# Minibinder substitutions against a DinB-like domain-containing protein

The target is a DinB-like domain-containing protein: MTAPKQTLLRYLGKERAALLATLDGLDDRQVRWPLTPSGTNLLGIVKHTASVSLGYFGETFGRDHGQALPWFDEDAELNADMWATADESREQIVALYEESARQADATIEALELDSPGRVPWWRPEKADVTLGQIIVHMIAETAHHAGHADIVRELLLDAPPTQDPNLPGWTPERWAAYRTQLEQIADAAHSGR

The starting binder is: SRRRERILRKIRKRVRLAIQIGAPDFNPEDYLIDAMYEYFGDPTEEEIEDVREIYEEYEELLR

Computed backbone of the complex, before any changes:
């Protein structure tokens, strides 16, 4: 495996792990709870990301992923890929996510970065792609979703993340004072100060 | 015909995937027009109307 391909796999793997880790320590109600007006929830993000990975690393390169994805059927409810039904367990969604990762890695290992593919749901003039392009696309997509999941998790726990090396390890009181300072600065900006 | 029905199902599926997975510069009308010419090649007036009905159905779902 070439050094560029190894780097891309490492970044993709890092983002996959970051997204999945957002479920850690949460109960089944919490992982399903909608945190935004559009219904964003952790388990739905995992389900969606798994589903799109199967398409991008499967059909795009002529590989059958073999998974039933009924939420993509033409008669499925819109946004059905963005939430787990009562019959779709957390364990099933995590298993789908892990299987999507195994299949993506198999496709990446089997092909070269310049190997051609075709994304069936993209416009014809953009649908011809390479493996390298799809890996970058999926790194960006997974990282984007992981960032959303991080914020959703923080809101669910009503606490700053404990494992973010880019944040200080302040006490709850220090965090509250910091937030008060930020609110005061924002209020000053609104009043034209 | 069975061929026409199969093509229309493919067109519906393509648009559904573009919405749910995402596609660059997504516009449902443009996607349906592109898919129509890709799958039918030289679509008949009846086939054009079939795709227009899919677009109208699609607009209803997005309201």
């Amino acid at each position: 495996m070439t050094a560029p391909k190894q780097t891309l796999l490492r970044y993709l793997g890092k983002e996959r792990a970051a997204l999945l880790a957002t479920l850690d320590g949460l109960d089944d109600r919490q992982v399903r709870w909608p945190l935004t007006p559009s219904g964003t929830n952790l388990l739905g993000i995992v389900k969606h990301t798994a589903s799109v990975s199967l398409g991008y690393f499967g059909e795009t390169f002529g590989r059958d992923h073999g998974q039933a994805l009924p939420w993509f059927d033409e008669d499925a409810e819109l946004n059905a890929d963005m939430w787990a039904t009562a019959d779709e367990s957390r364990e099933q969604i995590v298993a789908l996510y892990e299987e999507s990762a195994r299949q993506a890695d198999a496709t990446i290992e089997a092909l070269e970065l310049d190997s051609p593919g075709r994304v069936p749901w993209w416009r014809p003039e953009k649908a011809d792609v390479t493996l390298g392009q799809i890996i970058v696309h999926m790194i960006a997509e997974t990282a984007h979703h992981a960032g959303h999941a991080d914020i959703v998790r923080e809101l669910l726990l009503d606490a700053p993340p404990t494992q973010d090396p880019n944040l200080p390890g302040w006490t709850p009181e220090r965090w509250a004072a910091y937030r008060t300072q930020l609110e005061q600065i924002a209020d000053a900006a609104h009043s034209g100060r | 015909s069975r061929r026409r029905e199969r093509i229309l199902r493919k067109i519906r599926k393509r648009v559904r995937l573009a919405i749910q997975i995402g596609a660059p510069d997504f516009n449902p009308e443009d996607y349906l027009i592109d898919a129509m010419y890709e799958y039918f090649g030289d679509p008949t007036e009846e086939e054009i109307e079939d795709v227009r009905e899919i677009y109208e159905e699609y607009e209803e779902l997005l309201r």

All structures here are computed, and each verdict on binding is a prediction from a modeled interface, not a measurement.

## The target's two loops

The first design, P24M, is predicted to be very damaging. In the binder's loop after helix 1, P24 rests against the target's W122 and K126. Methionine yields no reliable pose, perhaps because the loop depends on proline's rigidity.

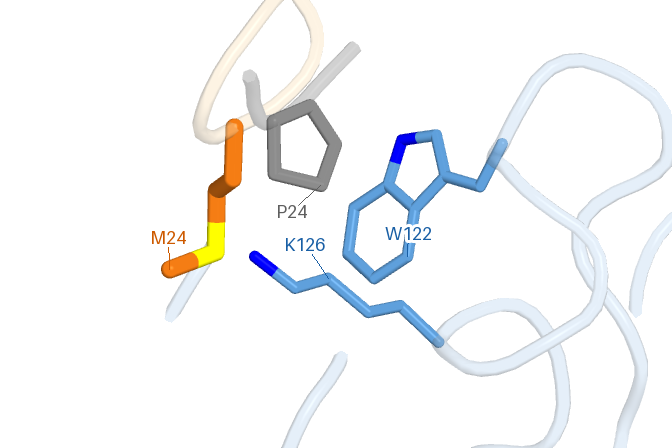
P24M near the target's W122 and K126, with the old side chain gray, the new one orange and target residues blue. Dashes in these pictures mark polar contacts in a single prediction; the text counts only contacts that most of the models share.

D34E, in helix 2, is predicted to be harmless but brings no gain. Either acid forms a salt bridge with the target's R123, touches P124 and sits near the like-charged E125. The baseline keeps aspartate.

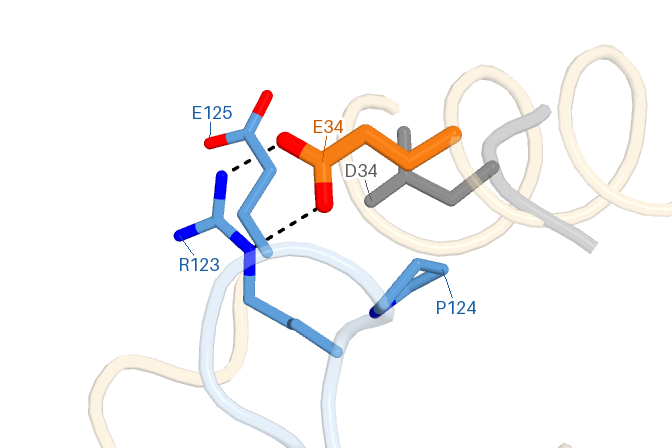
D34E beside the target's R123, P124 and E125.

With R9H, no real change is expected. This helix 1 position goes from grazing the target's E74 to hydrogen bonding with it, apparently for little benefit, and R9 stays.

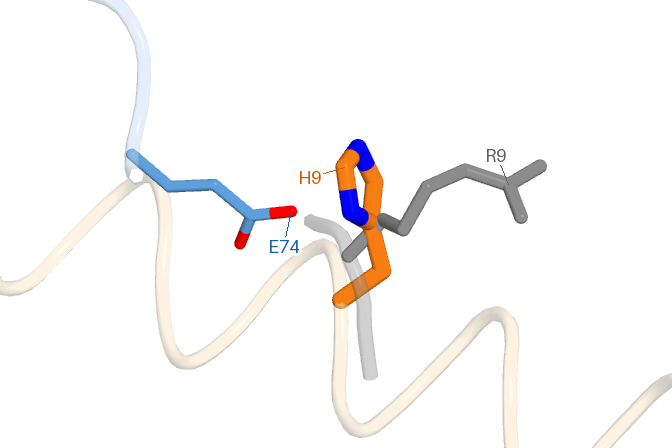
R9H near the target's E74.

R14L is expected to help and becomes the baseline. Further along helix 1, it trades a hydrogen bond to the backbone of the target's W122 for packing against P120. A nonpolar side chain probably suits this proline- and tryptophan-rich loop better than a charge does.

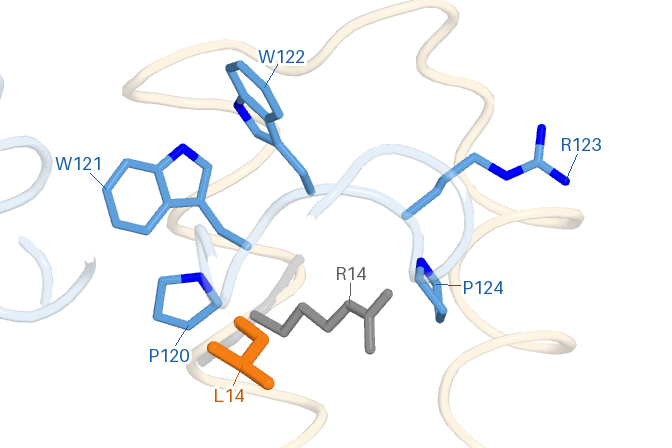
R14L against the target's P120 through P124.

D34W is predicted to be harmful and is dropped. Tryptophan still touches the target's P124, but the salt bridge to R123 goes, as does the binder's Y31 contact with that arginine. Bulk seems a poor replacement for charge pairing here.

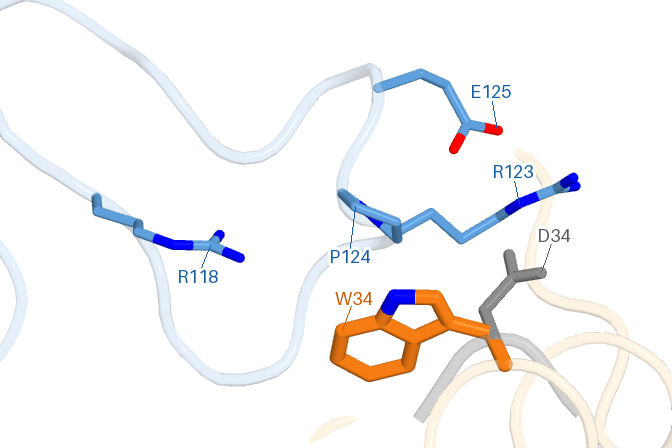
D34W among the target's R118, R123, P124 and E125.

## Helix 1 and the edges of the interface

Together, R16K and D34E are predicted to be advantageous, and both enter the baseline. In helix 1, lysine keeps arginine's hydrogen bonds to the target's D73 and A76 backbone, loses the one to E74 and adds packing on L78, which the binder's Q20 now also reaches. E34 retains its salt bridge and lies against the target's R123, P124 and E125. D34E made no difference earlier, which points toward lysine, but the two could be cooperating.

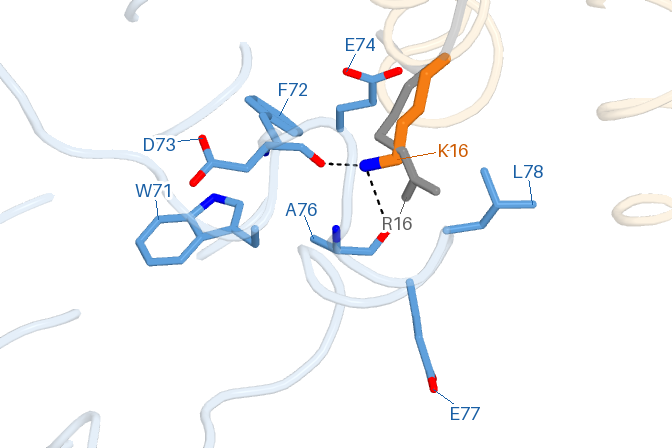
R16K at the target loop spanning W71 to L78.

The next design, I21M with E34D, is expected to hurt and is not kept. At the end of helix 1, methionine preserves isoleucine's packing on the target's V52, Y56, F72 and W121, adding G55 and a backbone hydrogen bond to Y56. The shorter D34 still pairs with the target's R123 but packs less widely. The binder's Q20 also loses the target's L78, and its G22 loses a hydrogen bond to W121. Neither substitution can be blamed individually.

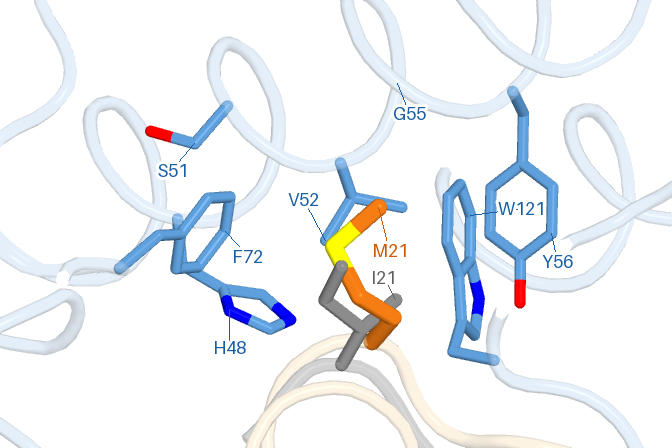
I21M among target residues including V52, G55, Y56, F72 and W121.

Combining I19V, I21M and A35P is predicted to destabilize the complex severely, so the baseline stands. I19 normally packs on the target's L78 and A35 only brushes P124, but this design has no trustworthy pose to compare. Proline inside helix 2 is a plausible culprit, since it interrupts backbone hydrogen bonding, though it is not tested separately.

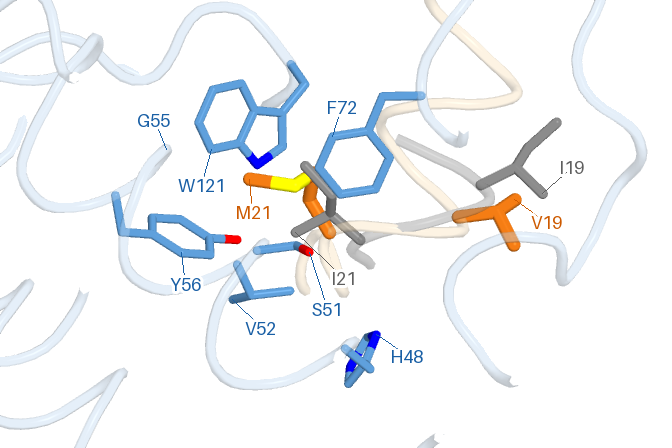
I21M and I19V, with target residues including V52, Y56, F72 and W121.

E38Y is predicted to stabilize the complex and is carried forward. Here helix 2 exchanges a salt bridge with the target's R118 for a hydrogen bond and keeps touching P124. The ring may cover that proline better while its hydroxyl satisfies the arginine. The gain comes despite the binder's Q20 losing the target's L78.

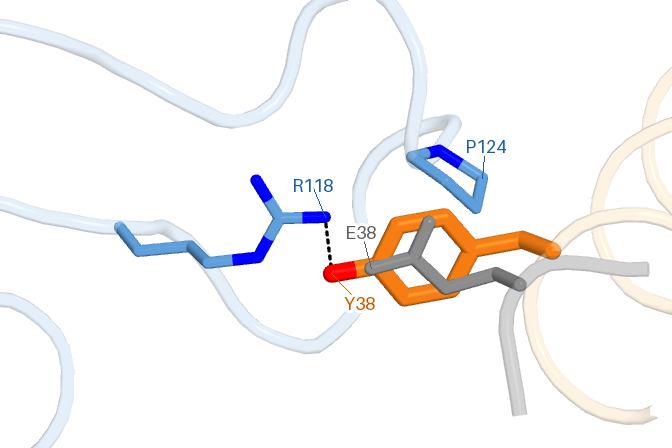
E38Y beside the target's R118 and P124.

## Helix 3 and the surface around the target's W121

A design with D25Y, E34Q and L61K is predicted to be highly harmful, and none is retained. The loop's D25 loses its salt bridge to the target's K126, and Y25 finds no lasting partner. Neutral Q34 touches R123 without pairing charges, while in helix 3, K61 barely reaches the target's L78, where leucine packed. The binder's G22 hydrogen bond to the target's W121 also goes. Losing both salt bridges may explain much of the drop.

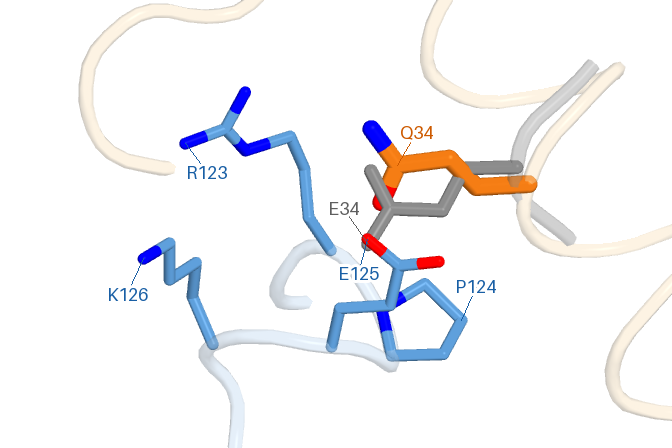
E34Q near the target's R123, P124, E125 and K126.

L14V plus L61W is expected to hurt badly and is discarded. Leucine 14 packs on the target's P120 and W121, which the shorter valine hardly reaches. W61 maintains contact with the target's L78. Elsewhere, the binder's K16 gains a hydrogen bond to the target's E74 backbone, and D25 loses its salt bridge. Reach at position 14 looks important, although tryptophan may share the blame.

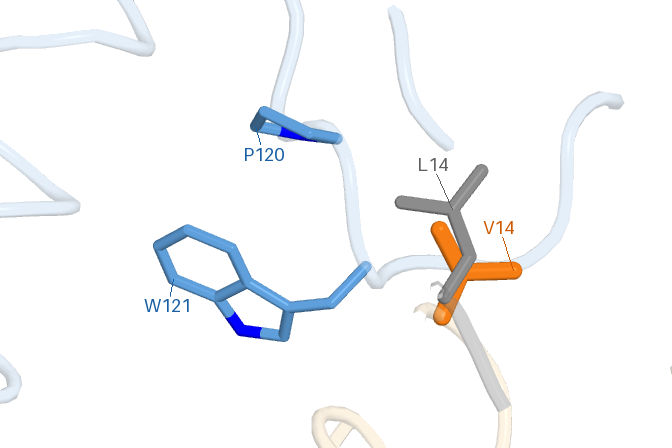
L14V opposite the target's P120 and W121.

For L17I with L61E, the predicted effect is damaging, so both leucines stay. Isoleucine in helix 1 meets the same target residues as leucine, F72 and W121, but E61 lets go of L78. Small gains at the binder's K16 and A18 accompany loss of the G22 hydrogen bond. A charge may be unwelcome opposite the target's leucine, or isoleucine's branching may fit less well.

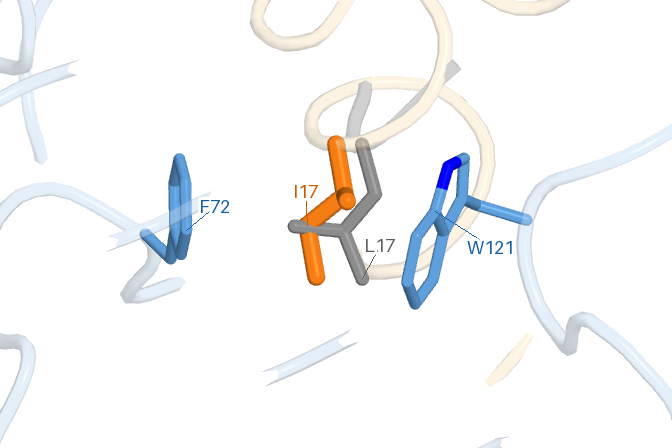
L17I against the target's F72 and W121.

E34D, M36F and G41D together are predicted to be strongly destabilizing and are set aside. D34 keeps the salt bridge to the target's R123 but loses packing on P124 and E125 and a hydrogen bond to the E125 backbone. Position 36, in helix 2, and position 41, in the following loop, make no lasting target contact before or after. The contacts hardly explain so large a drop; the binder's own fold may suffer.

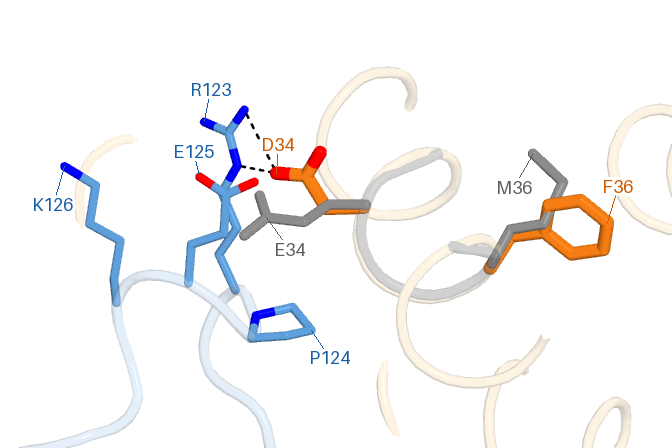
E34D and M36F, with the target's R123 through K126.

## Aromatic and nonpolar contacts at the center

Y31L is predicted to be very harmful, and tyrosine stays. From helix 2, Y31 packs against the target's W121, W122 and R123 and hydrogen bonds to the W121 backbone. Leucine only skims the loop, suggesting that a broad, flat ring is needed to fill this space.

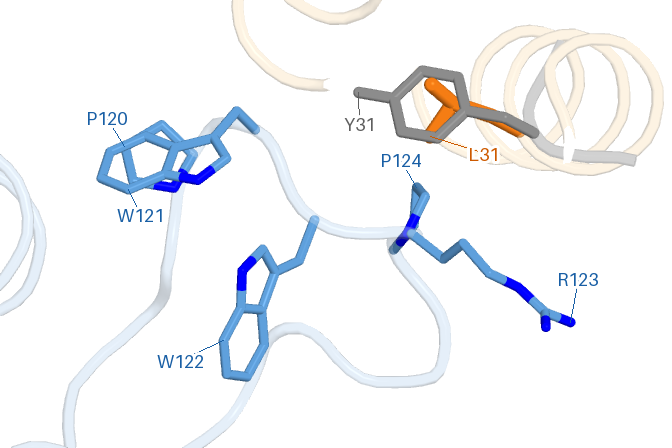
Y31L facing the target's P120 through P124.

The combination of K13M, A23W and Y31F is expected to hurt greatly and is not adopted. In the baseline, K13 in helix 1 barely meets the target's F72, the loop's A23 sits against W122, and Y31 packs as just described. No dependable pose emerges. Tryptophan might overcrowd alanine's small space, but the cause is unresolved.

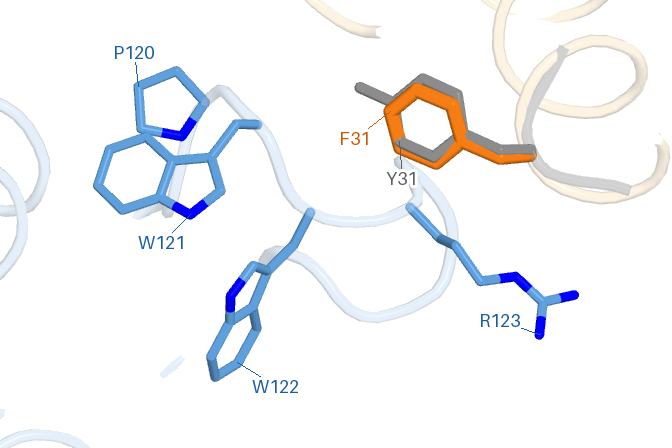
Y31F laid onto the earlier design's pose, beside the target's P120 through R123.

I21M, P28L and Y31F are jointly predicted to be helpful and form the new baseline. M21 packs on the target's V52, F72 and W121 but leaves Y56. F31 keeps tyrosine's packing without its hydrogen bond, so the hydroxyl appears dispensable. Position 28, in helix 2, has no steady target contact either way. The binder's A18 and A23 now meet the target's W121, R12 pairs with E74, and the G22 hydrogen bond disappears. Both I21M and Y31F also occur in poorer designs, so the credit belongs to this combination.

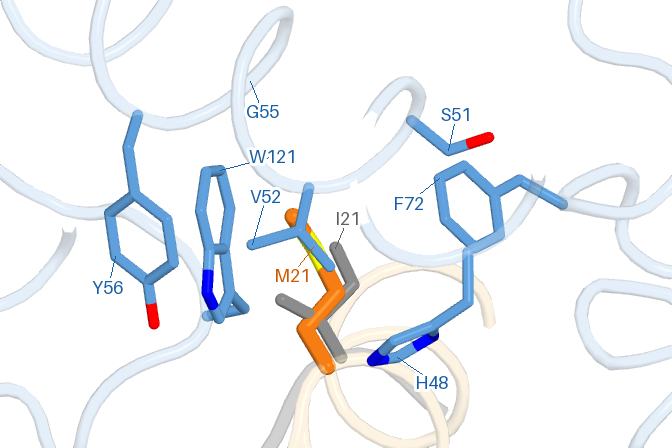
I21M among target residues including V52, Y56, F72 and W121.

K16I, M21H and L61I together are predicted to be severely damaging, leaving the baseline unchanged. I16 touches the target's F72 but cannot make lysine's hydrogen bonds to the D73 and A76 backbone. H21 regains the target's Y56 while putting a polar ring in a largely nonpolar pocket, and I61 packs more closely on L78. The binder's R12 salt bridge and A23 contact with the target's W121 vanish. Lost hydrogen bonds and buried polarity could both contribute.

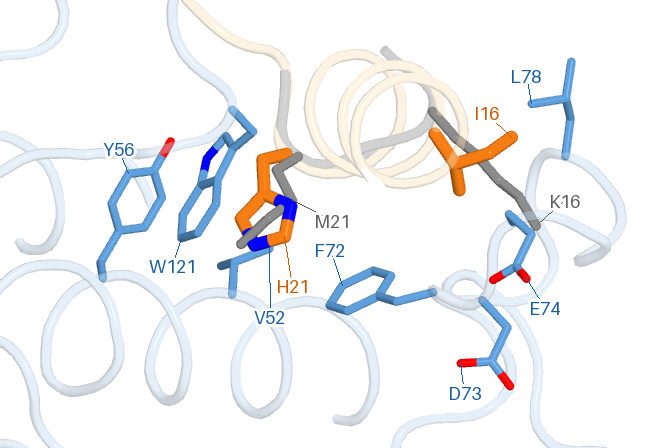
M21H and K16I near target residues including V52, F72, D73, L78 and W121.

## What the target wants from a binder

The best design carries R14L, R16K, I21M, P28L, Y31F, D34E and E38Y, and is predicted to bind far better than the start, with a confidently modeled interface: SRRRERILRKIRKLVKLAIQMGAPDFNLEDFLIEAMYYYFGDPTEEEIEDVREIYEEYEELLR

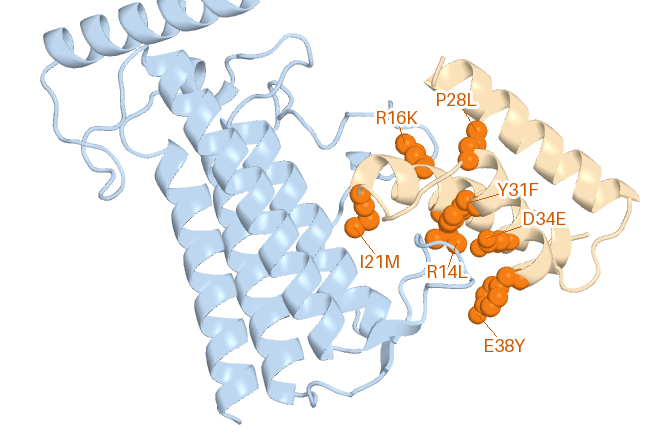
The final complex, with the target pale blue, the binder pale orange and side chains that differ from the start as orange spheres.

The predictions favor a nonpolar center: binder L14 on the target's P120 and W121, L17 on F72 and W121, and methionine or isoleucine at 21 against V52, F72 and W121. They also favor an aromatic ring at binder position 31 along the target's W121 to R123, with A23 and P24 kept beside W122.

Around that center, the models favor hydrogen bond donors at binder positions 16 and 20, facing the target's W71 to D81 loop. An acid at 34, glutamate in the best design, pairs with the target's R123, and tyrosine at 38 meets R118 and P124.

The clearest substitutions to avoid are P24M, Y31L and D34W, each predicted to be harmful alone. With less certainty, since they come only in combinations, the predictions also discourage shortening L14, enlarging A23, placing proline within helix 2, making 16 nonpolar or 21 polar, and putting a charge at 61.